User: The target is rat prolactin-3C1, with this sequence: TPYDQMSNEELYDNLLSCSHRTHVVARKMYKILDLNVAERRCFKNKRNNTCHTTSTHTAKTNEDLLKVIISVSNAWIYPLKMLIPAVLTHLGSYDGMMARAIELNYGNQKILEGAKFLLSRIQPGIEENDYPVWSSLKELRSSNKSIHLFAFCKFFYCLRKDTKKIKDYLQILRPNIIKNKW

The starting design is a 63-residue minibinder: MRRRMTDDDKADDREYLLMVAEEDGFSLATVDQLHRFIVEDRREDVSLEGAHGPNDFDSDRDD

Where does it sit?

Model: It lies across the target's helices. Binder Tyr16, Leu17, Val20, Leu34 and Phe37 cover a largely nonpolar patch around target Met98, Ala99, Ile102 and Tyr106. Nearby, binder Asp41 forms salt bridges with target Arg21, Lys28 and Arg100, and binder Asp45 with Arg21 and Lys28. Every structure, gain, loss and tie described here is computed, not measured.

User: Taking that design as the template, how does Y16H/D32N/D41N affect recognition of the target?

Model: Predicted recognition suffers. Binder Tyr16 rests against target Ile102 and Tyr106 and hydrogen-bonds to Asn105, while binder Asp32 has no lasting partner. Neutralising Asp41 plausibly costs its salt bridges, but the mutant cannot be placed reliably, and no change is isolated.

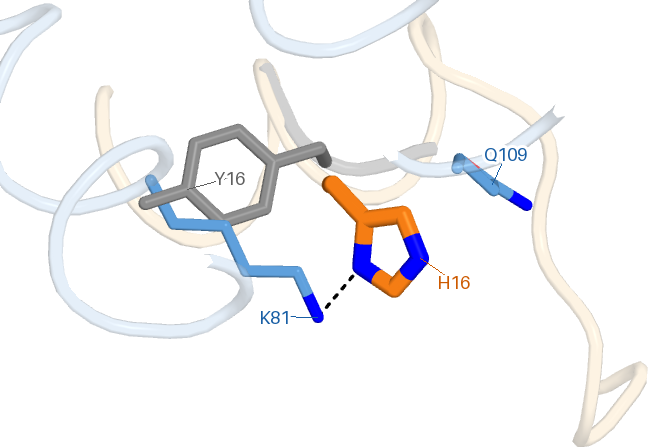
Y16H near target Lys81 and Gln109, with the template overlaid on the new pose, the old side chain gray, the new one orange and target residues blue. Each close-up shows one of several predicted models, with close polar atoms joined by dashes; the text goes by what most predictions agree on, which may be fewer bonds.

User: Does F26Y/F57R/D62Y make the association less stable?

Model: Yes, it is modelled as less stable, with an uncertain pose. In the template, binder Phe26 touches target Met98, Phe57 touches target Arg27, and Asp62 only grazes the surface. An arginine at 57 might repel Arg27, though any of these loop changes could contribute.

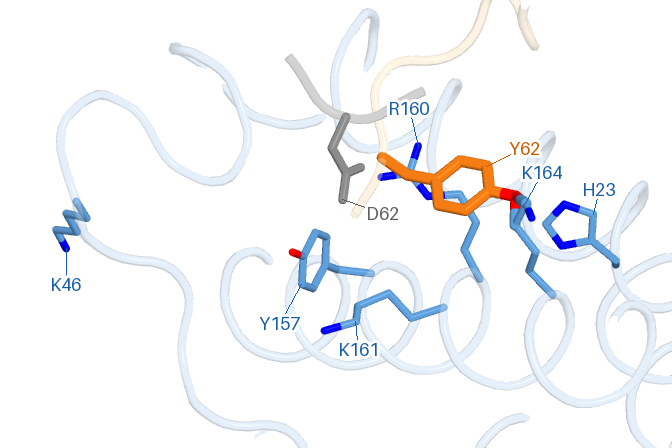
D62Y with target residues including Tyr157, Arg160 and Lys161.

User: Is L34V/D41F/E49T predicted to improve on the template?

Model: No, it is a step backward. It shortens binder Leu34, which sits on target Met98 and Ala99, and Glu49, which meets target His20. It also removes the charge of Asp41, a likely cost beside basic residues, although the new contacts are unresolved.

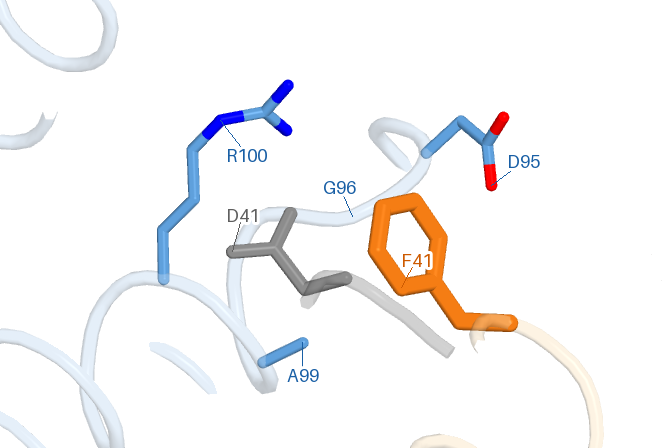
D41F near target Asp95, Gly96, Ala99 and Arg100, with the template overlaid.

User: Does F37E weaken or strengthen the association?

Model: It weakens the predicted association and leaves no dependable pose. The binder's Phe37 ring lies over target Gly96, Ala99 and Arg100. Glycine and alanine leave a shallow surface that a ring probably covers better than a carboxylate does in this template.

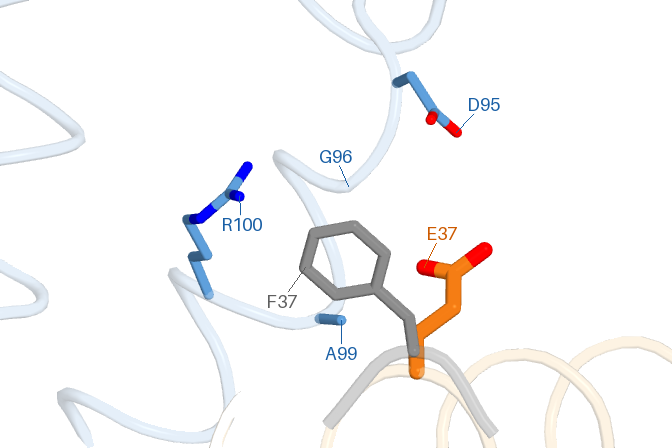
F37E with target Asp95, Gly96, Ala99 and Arg100.

User: What does F26W/D41Y/D60Q do to recognition?

Model: Recognition is expected to suffer. The binder gains bulk where Phe26 meets target Met98, and loses both Asp41 and Asp60, the salt-bridge partner of target Arg160. Poorer charge pairing is a reasonable guess, but the mutant's placement is too doubtful to confirm it.

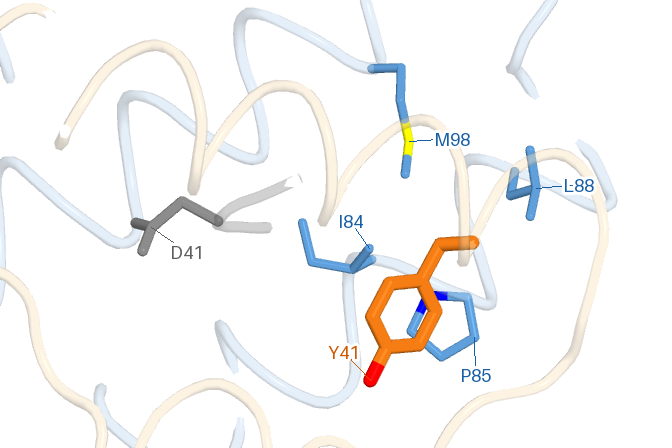
D41Y near target Ile84, Pro85, Leu88 and Met98, with the template overlaid.

User: Does L34I destabilise the complex?

Model: Yes, slightly, in the prediction. Isoleucine is as nonpolar as leucine but branches nearer the backbone, so it may fit target Met98 and Ala99 less comfortably. No trustworthy pose shows whether it does.

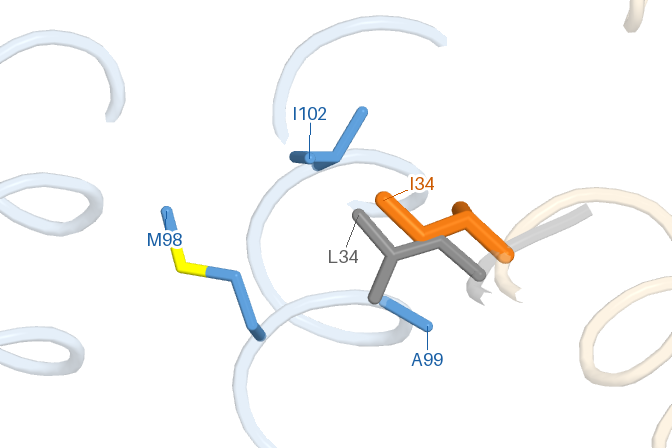
L34I with target Met98, Ala99 and Ile102.

User: Would V20D/F37Q/F57V/D63G be an improvement?

Model: No, it is a predicted setback, without a clear docking position. Binder Val20, against target Ile102, and Phe37 both turn polar, which probably suits that patch poorly. Binder Phe57 also loses the ring that meets target Arg27, while Asp63 has no regular contact to lose.

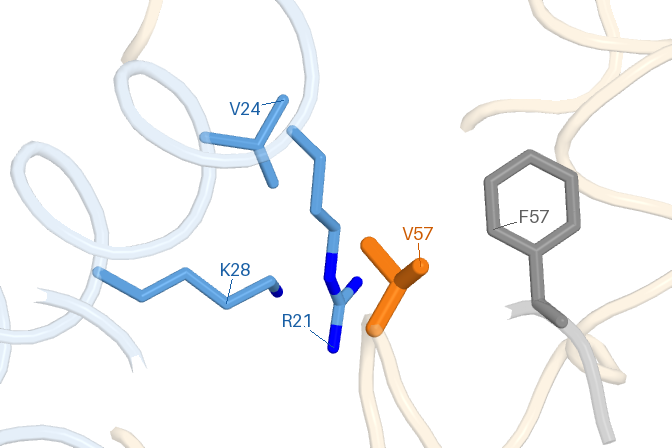
F57V near target Arg21, Val24 and Lys28, with the template overlaid.

User: Is the association stronger or weaker with D12E/F37E/S47E/N55L?

Model: It is computed to be weaker, and the geometry is unsettled. F37E, already unfavourable alone, may be enough to explain that. The mutant also lengthens binder Asp12, which hydrogen-bonds to target Tyr106, whereas binder Ser47 and Asn55 have little or no contact.

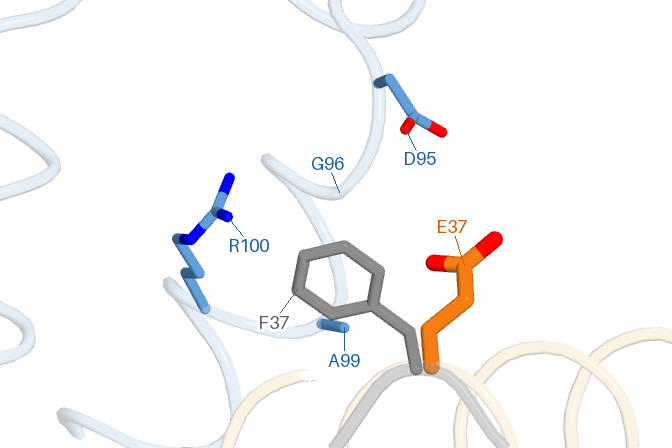
F37E beside target Asp95, Gly96, Ala99 and Arg100.

User: How does Y16H/R42F/D56Y affect recognition?

Model: Predicted recognition improves greatly, and this mutant becomes the template. Binder His16 keeps target Asn105 and Tyr106 but leaves Ile102. Binder Phe42 still leans on target Arg21, shedding the arginine's closeness to positive Arg21 and Lys110 along with its salt bridge to Glu103. Binder Tyr56 finds no consistent partner.

The binder also shifts: its Arg2 reaches target Leu16 and its Met5 reaches Ser17 and Arg21, while its Asp12 hydrogen bond and Phe57 contact disappear. Relief of repulsion may help, but no single change can take the credit.

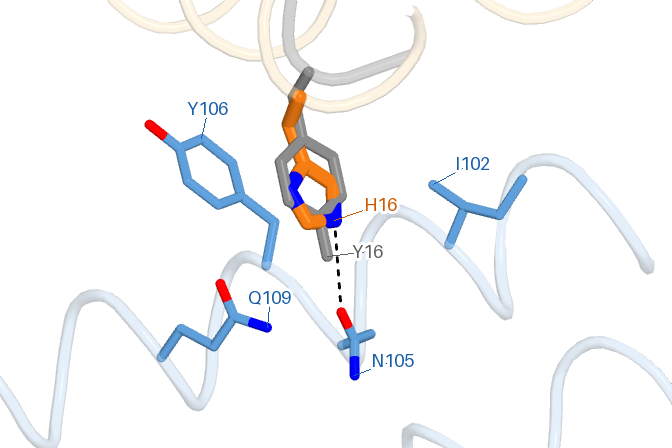
Y16H with target Ile102, Asn105, Tyr106 and Gln109.

User: Does D12I/D41Y/D45W make the association less stable?

Model: Yes, far less stable in the model, with no reliable pose. Binder Asp12 now only brushes target Tyr106, but Asp41 and Asp45 both pair with target Arg21 and Lys28. Bulky neutral rings cannot replace those salt bridges, which is the likeliest explanation.

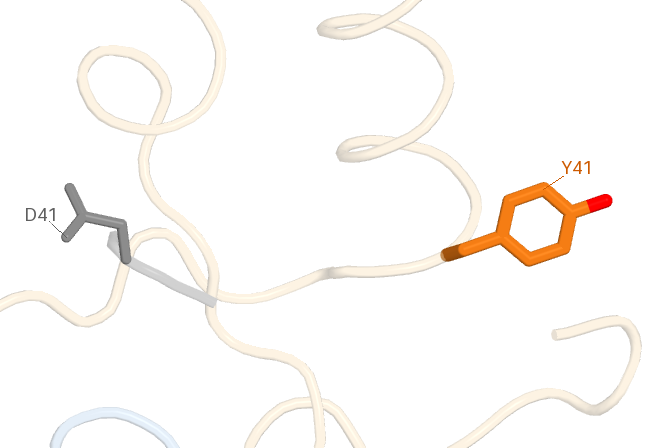
D41Y, with the template overlaid on the new pose.

User: Is R4P/D12E/F42Q predicted to beat the template?

Model: No, it is a large step backward. Binder Pro4 loses the backbone hydrogen bond that Arg4 makes to target Ser17, and Glu12 stays marginal. Binder Gln42 retains target Arg21 and adds a hydrogen bond to Glu103. Elsewhere, binder Met5 loses its contacts, while Arg2 moves to target Ser17 and Arg3 bonds to Asn14. With gains as well as losses, the contacts do not explain so large a drop.

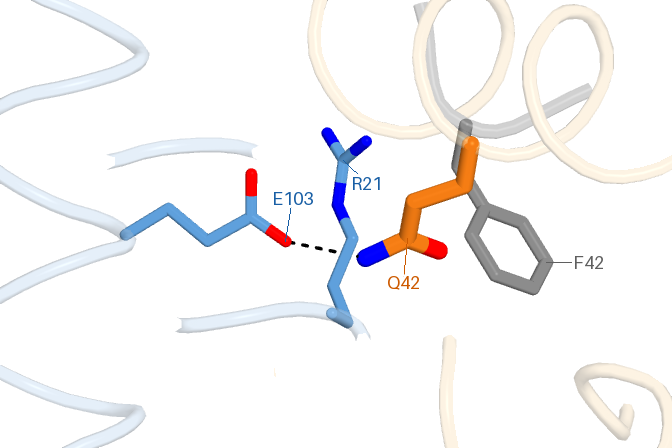
F42Q with target Arg21 and Glu103.

User: Does R2L weaken or strengthen the association?

Model: It strengthens the predicted association and is carried forward. Where binder Arg2 touches target Leu16, Leu2 settles against His20 and Arg21. A neutral, nonpolar side chain probably sits more easily beside that basic surface. Binder Met5 loses its contacts, but Asp12 regains its hydrogen bond to target Tyr106, Asp63 pairs with target Lys31, and binder Lys10 is no longer close to Arg21.

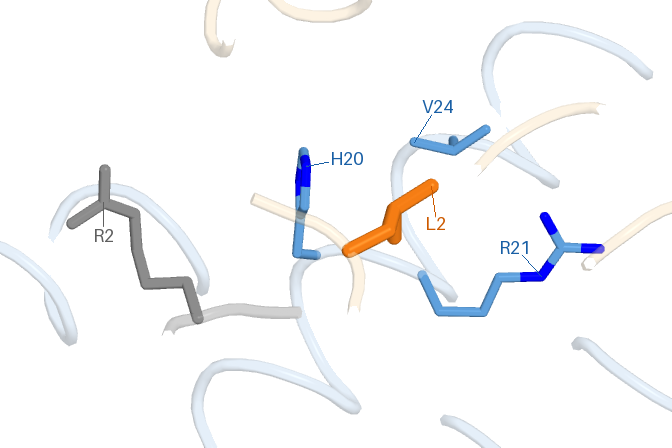
R2L with target His20, Arg21 and Val24, with the template overlaid.

User: What is the effect of H16Y/F42R/R61N on recognition?

Model: Modelled recognition improves slightly, making this the template. Binder positions 16 and 42 return to their starting residues. His16 by now touches only target Tyr106, whereas Tyr16 also reaches Ile102 and hydrogen-bonds to Asn105 and Gln109. That may outweigh returning a positive charge beside target Arg21 and losing the salt bridge from binder Asp63, though the changes are not separated. Binder position 61 stays out of contact.

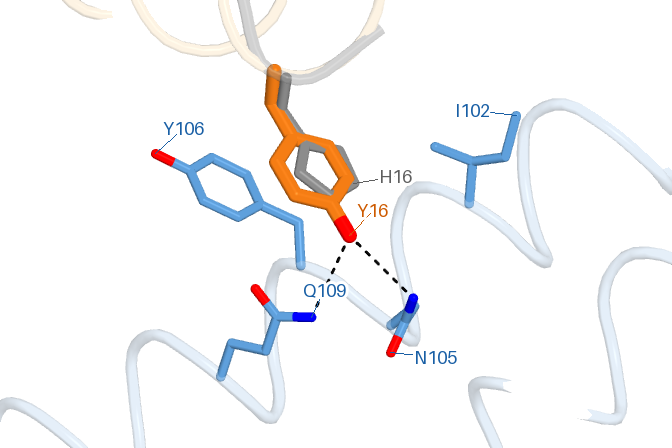
H16Y with target Ile102, Asn105, Tyr106 and Gln109.

User: Is the complex less stable with Y16L/D41T/D62E?

Model: Yes, predicted stability falls sharply, and the binder's position becomes unclear. Leucine cannot make Tyr16's hydrogen bonds, and threonine cannot make Asp41's salt bridges, so both are plausible causes. Binder Asp62, here paired with target Arg27, Lys31 and Arg160, keeps its charge as glutamate.

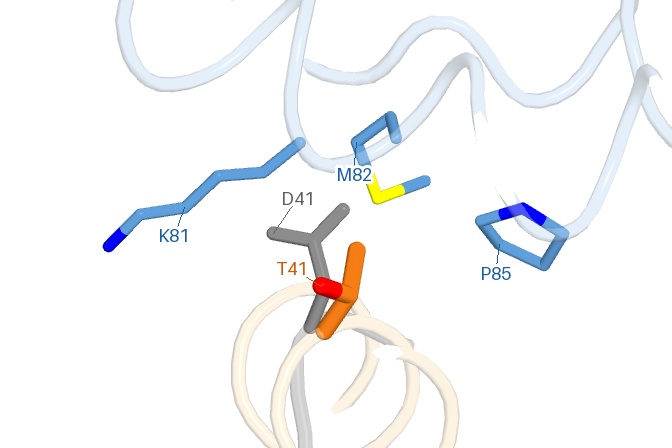
D41T near target Lys81, Met82 and Pro85, with the template overlaid.

User: Is D13M/E15A/D24Y/F37E expected to improve on the template?

Model: Yes, it is a slight improvement and becomes the template. Binder Met13 trades a salt bridge with target Lys110 for packing against Tyr106, and binder Asp12 picks up Lys110. Binder Tyr24 covers target Ile84 and Pro85, where the aspartate hardly reaches, and Ala15 makes no stable contact. Binder Tyr16 loses its hydrogen bonds but stays packed.

Binder Glu37 keeps only target Ala99 from the phenylalanine's footprint. Since F37E alone hurts the starting design, the new nonpolar contacts may be compensating for it, or it may cost less in this template.

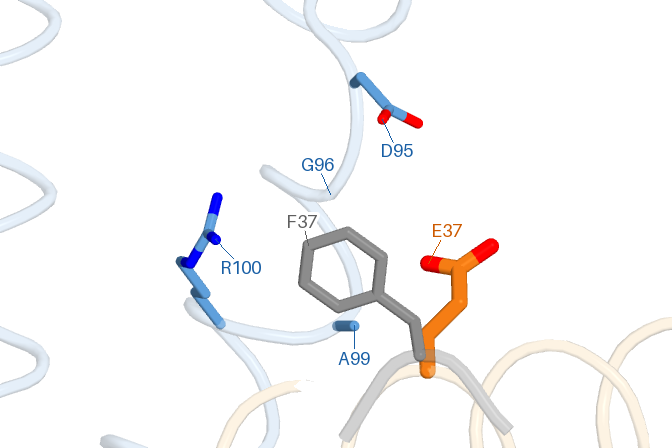
F37E alongside target Asp95, Gly96, Ala99 and Arg100.

User: Does L2H/F26M/N61A weaken or strengthen the association?

Model: Neither: the prediction is about the same, so the template stays. Binder His2 covers target His20, Arg21 and Val24 as leucine does, and adds hydrogen bonds to His20 and Arg21 without a net gain for the mutant. Binder positions 26 and 61 have little or no contact before or after.

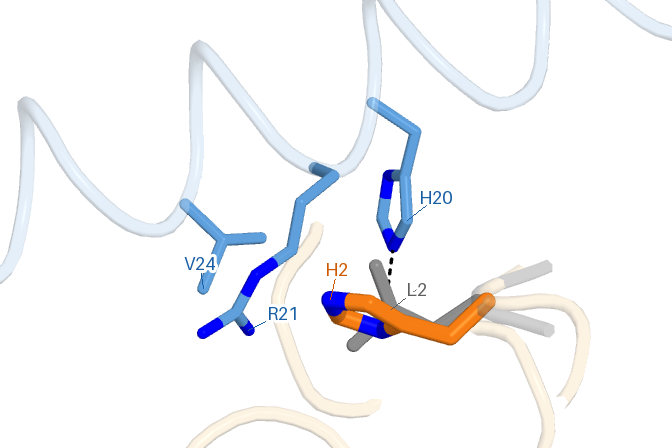
L2H with target His20, Arg21 and Val24.

User: Which design comes out best overall?

Model: The one carrying R2L/D13M/E15A/D24Y/F37E/D56Y/R61N, which is predicted to be far better than the start and has a confidently modelled interface.

Its sequence is: MLRRMTDDDKADMRAYLLMVAEEYGFSLATVDQLHREIVEDRREDVSLEGAHGPNYFDSDNDD

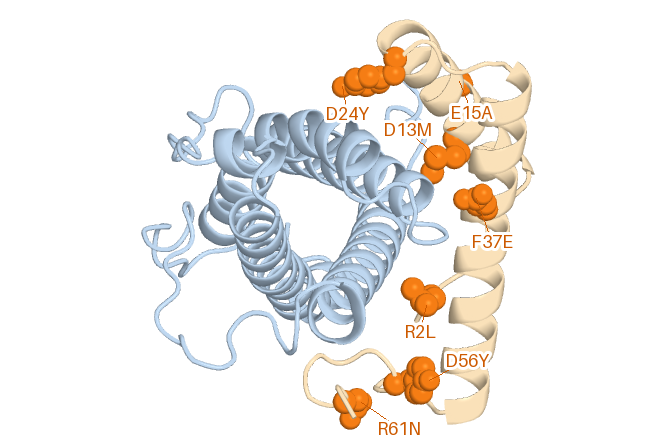
The whole final complex, with the target pale blue, the binder pale orange and side chains that differ from the start as orange spheres.

User: What does this target want from a binder?

Model: The predictions favour acidic side chains at binder positions 41 and 45, facing target Arg21 and Lys28, with Asp41 also reaching Arg100. Every mutant lacking Asp41 fares worse, although each carries other changes too.

They also favour nonpolar and aromatic cover. Binder Met13, Tyr16, Leu17 and Val20 gather around target Ile102 and Tyr106, binder Leu34 and Ile38 lie over Ala99, and binder Tyr24 meets Ile84 and Pro85. At binder position 2, leucine does better than arginine, lying against target His20 and Arg21, and histidine appears tolerated. Improved designs contain either histidine or tyrosine at 16, and either phenylalanine or arginine at 42.

The predictions argue against stripping the acids that face the basic patch and, mildly, against isoleucine at 34. Glutamate at 37 is unfavourable alone, and appears in an improved design only alongside added packing elsewhere.